How does a small helical protein grip a surface made largely of acidic loops? Carboxylates offer salt bridges, but they are also well solvated, and every contact must compete with water. The target here is a DUF4174 domain-containing protein from Rhizobium, and the binder has 80 residues. None of these binders has been made or assayed; all structures and outcomes are computed.

Target sequence: MLRSLFKEFSGVDGKLDDPCPSLVSFRNKCNVLVIFEGSNDDRPIRQEEELLHHEKNLTDRDVTVLRVAGGGVFQLFEEPYELDADDIRRDLQGPSDDEFEMVLVGLDGSTKLRSYAPLPTSVILDVLDKVPPLMP

Starting binder: MSEETEERIKKRNERRMLMLFKFYLRKSEETKGMSKKERRRILKKRLRRMEKQYEYVKGVSEEVAELQKKYIEKVKKELS

Predicted complex (target, then binder):
Amino acid sequence: MLRSLFKEFSGVDGKLDDPCPSLVSFRNKCNVLVIFEGSNDDRPIRQEEELLHHEKNLTDRDVTVLRVAGGGVFQLFEEPYELDADDIRRDLQGPSDDEFEMVLVGLDGSTKLRSYAPLPTSVILDVLDKVPPLMP
Amino acid sequence: MSEETEERIKKRNERRMLMLFKFYLRKSEETKGMSKKERRRILKKRLRRMEKQYEYVKGVSEEVAELQKKYIEKVKKELS
Repeated sequence: MLRSLFKEFSGVDGKLDDPCPSLVSFRNKCNVLVIFEGSNDDRPIRQEEELLHHEKNLTDRDVTVLRVAGGGVFQLFEEPYELDADDIRRDLQGPSDDEFEMVLVGLDGSTKLRSYAPLPTSVILDVLDKVPPLMP
Repeated sequence: MSEETEERIKKRNERRMLMLFKFYLRKSEETKGMSKKERRRILKKRLRRMEKQYEYVKGVSEEVAELQKKYIEKVKKELS
């Protein structure tokens, strides 16, 4: 399961004109909640706890959480991704390593929400529920 | 921020770096069945990421940093 899931995300759906090339493997598969985390900051922990309490609702909307910390990229439950943290910061105009920022990337690769502070999961879900369907 | 919260952050940071290192070890084994060209491309990309992280990893855990340094040297030798 773990190996299979990881291979699916690394695979195959790149578009040359993708708005966020570093996350192209998620295009049309997942909404991506990217959390930029500082090394001595409790806002990531507060956001983590909020997301864990509402995990089913995130799963129901195909949300994948990426935690960008230092030079690595991690799942909500801390398993690493093979993604480039610096490329993600570049593509999303993310902060330096010691600042908190959160960016919600939709199925189409565009930014749907940006926050400099932790948010209730309901705010995130409300944004996703208002996004038009990807297919006409 | 409480002393307990600071300790949670430190433990999380150390665990992340250890897990990332172990992840690269697992992925290295998966590339052994690939063509030489493809394996070299993947190993070069991973090496760049590890080298960029090294100073951060030293600040988090000297033990993990030593493991990572030995692995980096091994990969560089293979790619030379």

Each step makes substitutions in the binder and compares the result with the parent sequence, the best design so far.

Does Met19Ile leave predicted affinity intact? No, it drops. In the binder's first helix, methionine rests on target Glu78 and Pro80. The shorter, branched isoleucine keeps only Pro80, so reach may matter here.

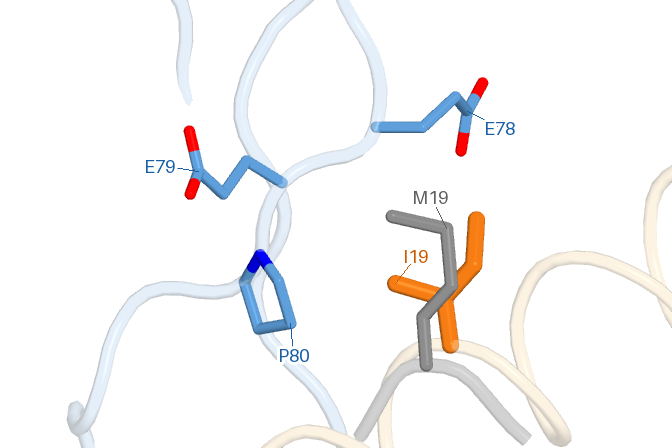
Met19Ile beside target Glu78, Glu79 and Pro80, with the old side chain gray, the new one orange and the target's residues blue. These views use one predicted model apiece and draw its polar contacts as dashes; only those that persist from model to model count as bonds in the text.

Does Asn13Gln help or hurt? It helps predicted binding and is kept. Both amides hydrogen-bond to the backbone of target Ser39, so that bond does not explain the gain. The longer side chain may let the binder settle differently, since its Lys52 now meets target Gly70, Gly71 and Asp86.

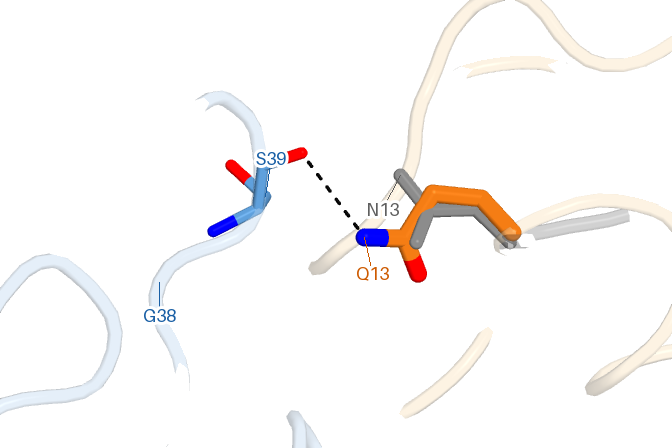
Asn13Gln beside target Gly38 and Ser39.

Arg16Ile and the parent sequence bind about equally: true or false? False; the variant is predicted to bind worse. Arginine, in the first helix, forms salt bridges with target Glu37 and Glu78, despite the nearby positive Arg67. Isoleucine keeps the contact with target Phe74 but gives up the charge pairing, a plausible cost in this parent.

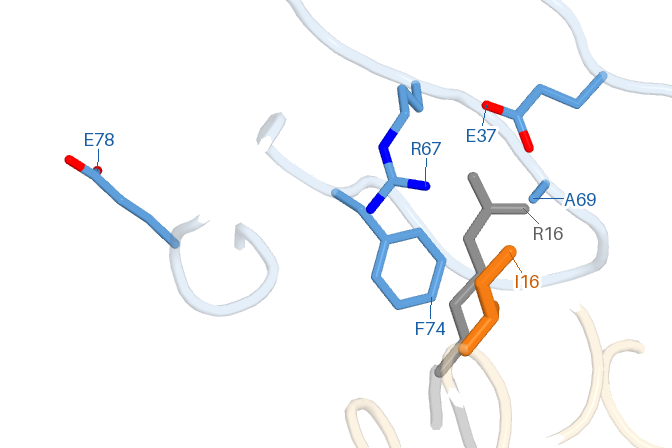
Arg16Ile with target Glu37, Arg67, Ala69, Phe74 and Glu78.

Is Arg16Ile/Arg46Tyr/Arg48Lys/Val75Ile predicted to be the better binder? Yes, and all four substitutions carry forward. Ile16 again lies on target Phe74. In the second helix, Tyr46 replaces a salt bridge to target Glu82 with a hydrogen bond and close packing, while binder Lys45 pairs with that carboxylate. Positions 48 and 75 make no lasting target contact. Since Arg16Ile alone is unfavorable, the gain presumably depends on its companions, though none is isolated.

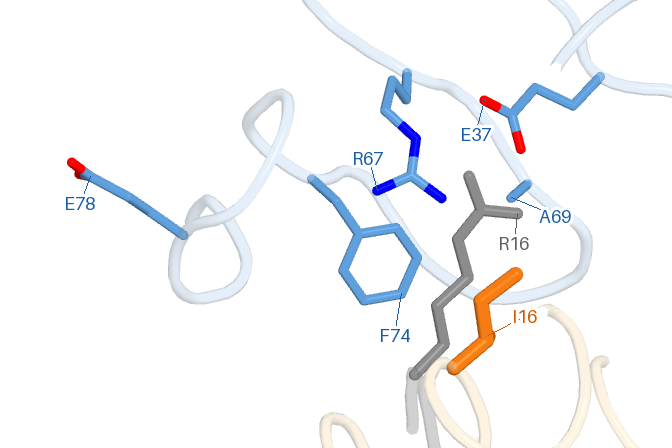
Arg16Ile, one of this step's substitutions, with target Glu37, Arg67, Ala69, Phe74 and Glu78.

If the binder carried Lys45Phe, would binding get stronger? No, it is predicted to weaken. Lysine pairs with target Glu82, whereas the ring finds no stable partner. Binder Gln13 also loses its hydrogen bond to target Ser39, so the cost may extend beyond the missing charge.

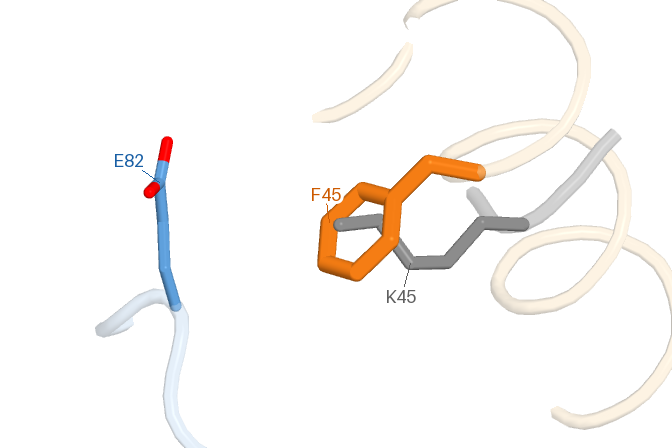
Lys45Phe beside target Glu82.

Does affinity survive Met1Ile/Arg8Ile/Arg49Glu/Gln53Met? No, predicted affinity falls sharply, and the binder cannot be placed reliably. In the parent, Met1 only grazes the target, but Arg8 pairs with target Glu49, Arg49 with target Glu82, and Gln53 hydrogen-bonds to the backbone of target Gly71. Removing these polar groups while adding negative charge near an acidic loop plausibly explains the loss.

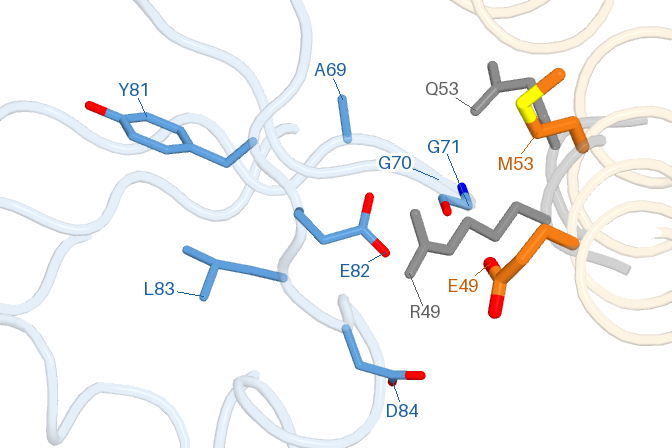
Arg49Glu and Gln53Met laid onto the parent's pose, near target Gly70, Gly71, Glu82 and Asp84.

Is Tyr56His a help or a hindrance? A hindrance to predicted binding. In the second helix, tyrosine lies against target Ser39, Gly70 and Asp98. The smaller histidine gains a hydrogen bond to Asp98 but stops packing against Ser39, and binder Arg49 loses its salt bridge to target Glu82. The new bond apparently does not compensate.

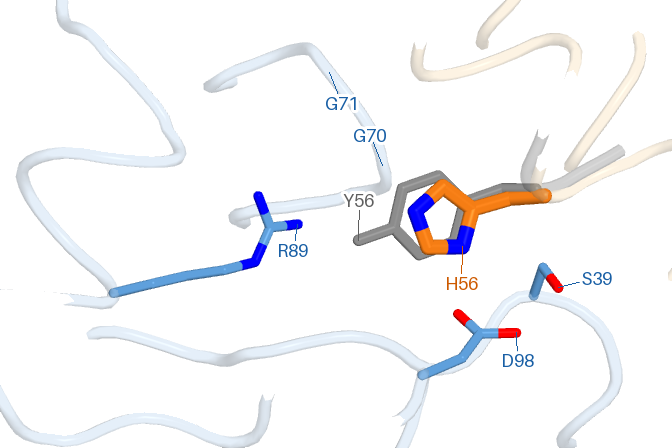
Tyr56His with target Ser39, Gly70, Gly71, Arg89 and Asp98.

Is it true that Arg49Ile binds about as well as the parent sequence? No, it is predicted to bind better, and it is kept. A salt bridge to target Glu82 gives way to contact with target Gly71, and binder Tyr56 gains a hydrogen bond to target Arg89. Glycine leaves the backbone accessible, and a compact nonpolar group may fit there better than a flexible arginine.

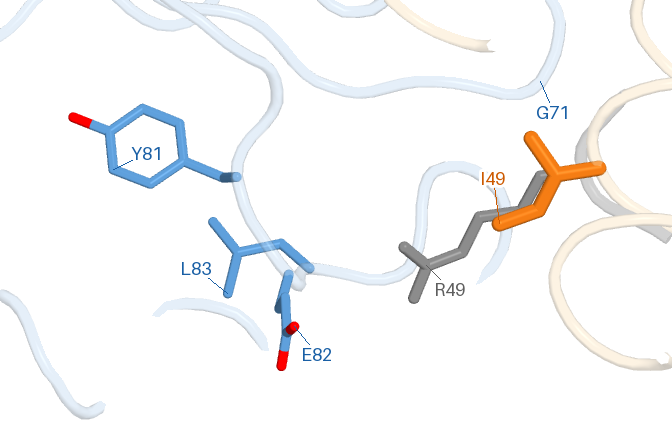
Arg49Ile with target Gly71, Tyr81, Glu82 and Leu83.

Does Met19Ile/Ile49Leu/Val60Pro come out as the better binder? No, it is predicted to be far worse. Position 19 loses target Glu78, Leu49 only brushes target Gly71, and Pro60 abandons valine's contacts with target Ser39 and Asn40. Proline may also distort the second helix, but the effects cannot be separated.

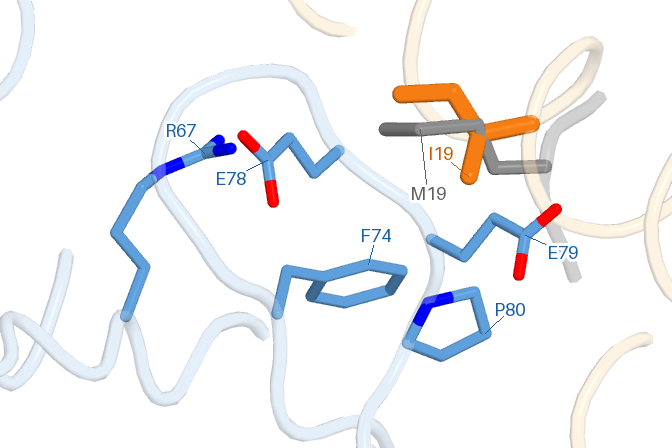
Met19Ile with target Arg67, Phe74, Glu78, Glu79 and Pro80.

Would Ile9Ala/Ile49Thr/Val60Leu strengthen binding? No, predicted binding is much weaker, with no dependable placement. The parent's Ile9 sits against target Asn40, Asp41 and Asp42, a stretch that alanine probably cannot cover. The residues touching target Gly71 and Ser39 also change, so the cause remains uncertain.

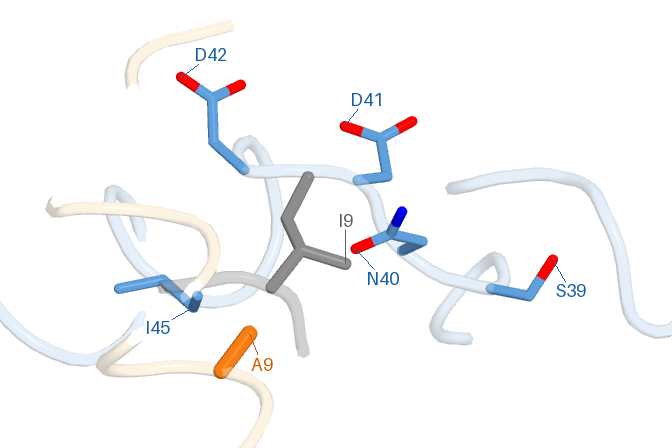
Ile9Ala with target Ser39, Asn40, Asp41, Asp42 and Ile45.

Does Ile9Ser/Phe23Tyr/Arg26Glu preserve affinity? No, predicted affinity drops steeply, and the binding position is again uncertain. Serine removes nonpolar bulk at position 9, and tyrosine adds a hydroxyl to the ring lying on target Pro80 and Glu82. Arg26 has no persistent contact in this parent, though glutamate there could be repelled by the acidic surface.

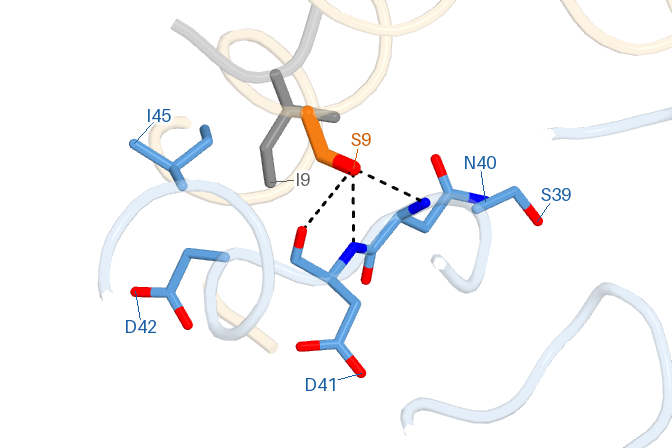
Ile9Ser with target Ser39, Asn40, Asp41, Asp42 and Ile45.

Does Ile9Gly/Ile16Phe/Ile49Tyr help or hurt? It hurts predicted binding badly, and the binder docks differently. Gly9 leaves the target's Asn40 loop and only skims target Ile45. Phe16 adds target Arg67 to its contacts, and Tyr49 hydrogen-bonds to target Asp86, yet the combination still loses. Shrinking position 9 is common to this step and the previous two, which suggests that its bulk matters.

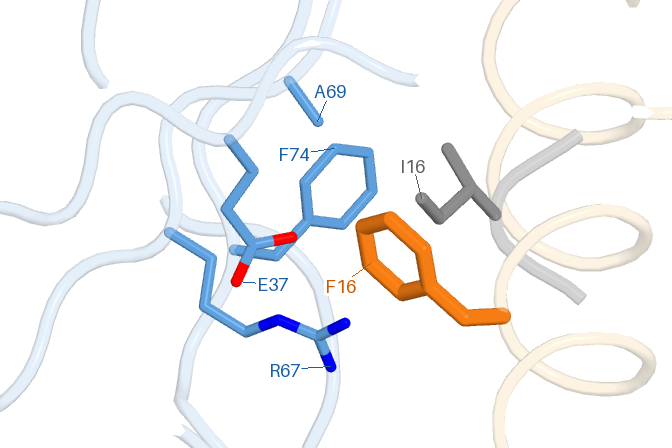
Ile16Phe with target Glu37, Arg67, Ala69 and Phe74.

Ile42Lys/Lys45Leu/Gln53Asn binds about as well as its parent: true or false? False; it is predicted to bind better and becomes the parent sequence. Neither Ile42 nor Lys45 holds the target steadily beforehand. Now Lys42 pairs with target Glu82, and Leu45 lightly touches the same loop. Asn53 keeps the hydrogen bond to the backbone of target Gly71 and also nestles against it, perhaps because its shorter side chain allows a closer approach.

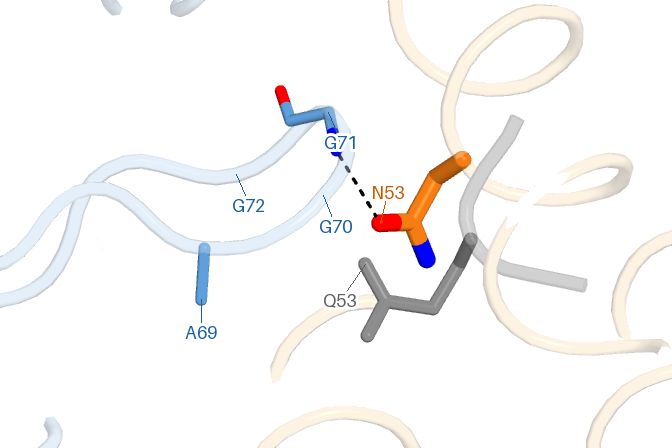
Gln53Asn with target Ala69, Gly70, Gly71 and Gly72.

In this parent, is Tyr56His predicted to be the better binder? No, it is comparable, and tyrosine stays. Both rings lie on target Gly70, while only tyrosine reaches target Asp97. The cost of this substitution evidently depends on the surrounding interface.

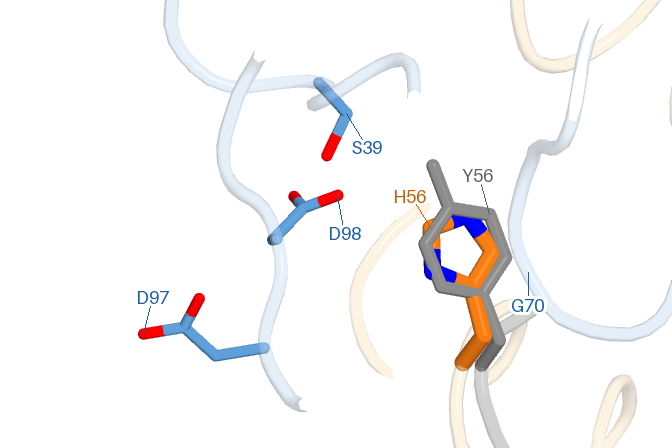
Tyr56His with target Ser39, Gly70, Asp97 and Asp98.

With Ile16Arg/Tyr46Gln/Asn53Gln, would binding get stronger? No, it is predicted to weaken greatly. Arg16 restores salt bridges to target Glu37 and Glu78, again near Arg67, but binder Arg15 loses its own pairing with Glu78. Gln46 hydrogen-bonds to target Glu82 without tyrosine's packing, and Gln53 loses the hydrogen bond to target Gly71. The recovered charge pairs seem insufficient to offset these losses.

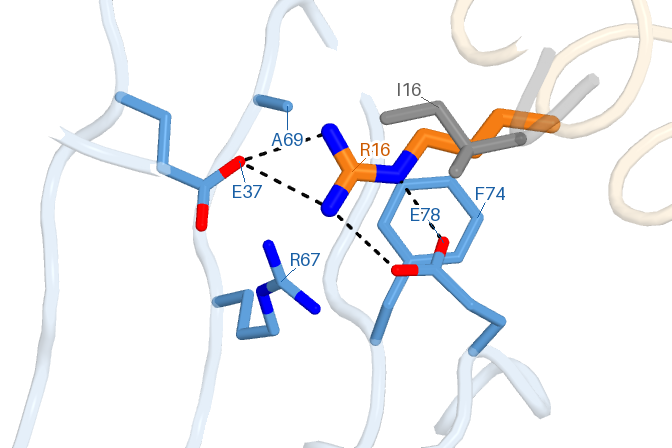
Ile16Arg with target Glu37, Arg67, Ala69, Phe74 and Glu78.

Does Arg8His/Ile49His/Asn53Gln leave affinity intact? No, predicted affinity is far lower, and no trustworthy arrangement emerges. Histidine is shorter than arginine and mostly neutral, so it is unlikely to sustain Arg8's salt bridge to target Glu49. The contacts of Ile49 with target Asp84 and of Asn53 with target Gly71 may suffer too.

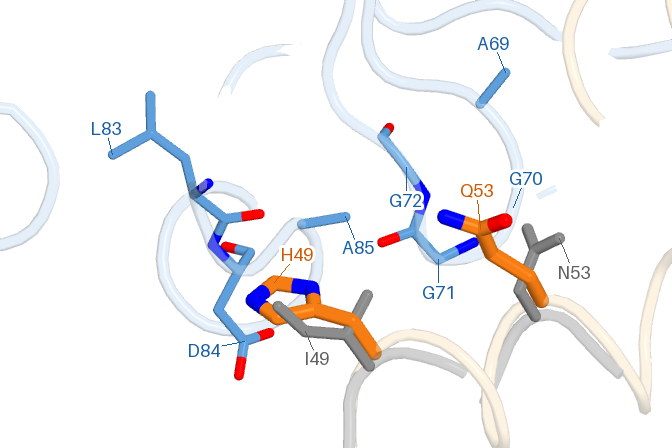
Ile49His and Asn53Gln laid onto the parent's pose, near target Gly71, Gly72, Leu83 and Asp84.

Does Asn53Gln alone help or hurt? It hurts predicted binding. Both amides touch target Gly71 and hydrogen-bond to its backbone, but binder Met17 loses target Ala69 and Phe74. The extra methylene may shift how the helices sit, and the result supports a role for Asn53 in the earlier gain.

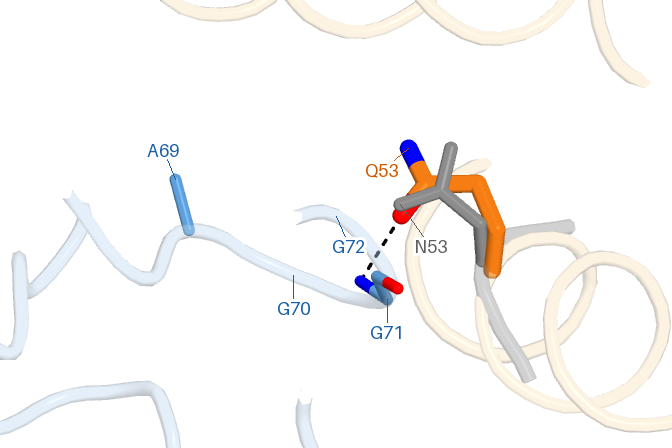
Asn53Gln with target Ala69, Gly70, Gly71 and Gly72.

The best design overall is the one completed by Ile42Lys/Lys45Leu/Gln53Asn. It also carries Asn13Gln/Arg16Ile/Arg46Tyr/Arg48Lys/Arg49Ile/Val75Ile, has a confidently modelled interface, and is predicted to bind far better than the starting binder.

Final binder: MSEETEERIKKRQERIMLMLFKFYLRKSEETKGMSKKERRRKLKLYLKIMEKNYEYVKGVSEEVAELQKKYIEKIKKELS

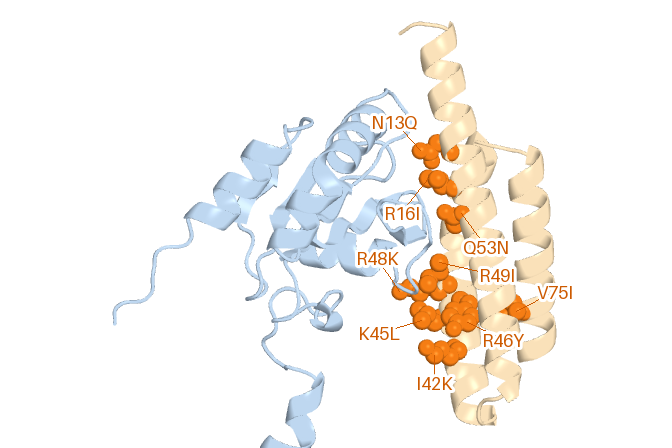
The final complex, with the target pale blue, the binder pale orange and the side chains that differ from the start as orange spheres.

What does this target want? The predictions favor close packing bordered by positive charge. On the binder's first helix, Ile9 covers the target's Ser39 to Asp42 loop, and glutamine is preferred to asparagine at position 13. Nonpolar Ile16, Met17, Leu20 and Phe23 cover target Phe74 and Pro80, although Ile16 is favored only in combination, and the long Met19 reaches target Glu78. Binder Arg8 and Arg12 meet target Glu49, Glu37 and Glu48.

On the second helix, the predictions favor isoleucine over arginine at 49, a short amide at 53 for the backbone of target Gly71, and a ring at 56 over target Gly70. Binder Lys42 and Tyr46 engage target Glu82, while Lys48 and Lys52 pair with nearby aspartates.

The predictions argue against isoleucine at 19, phenylalanine at 45 and glutamine at 53. With less certainty, because these changes come in groups, they also disfavor shrinking Ile9, replacing Arg8, putting proline at 60 and facing the acidic loops with new carboxylates.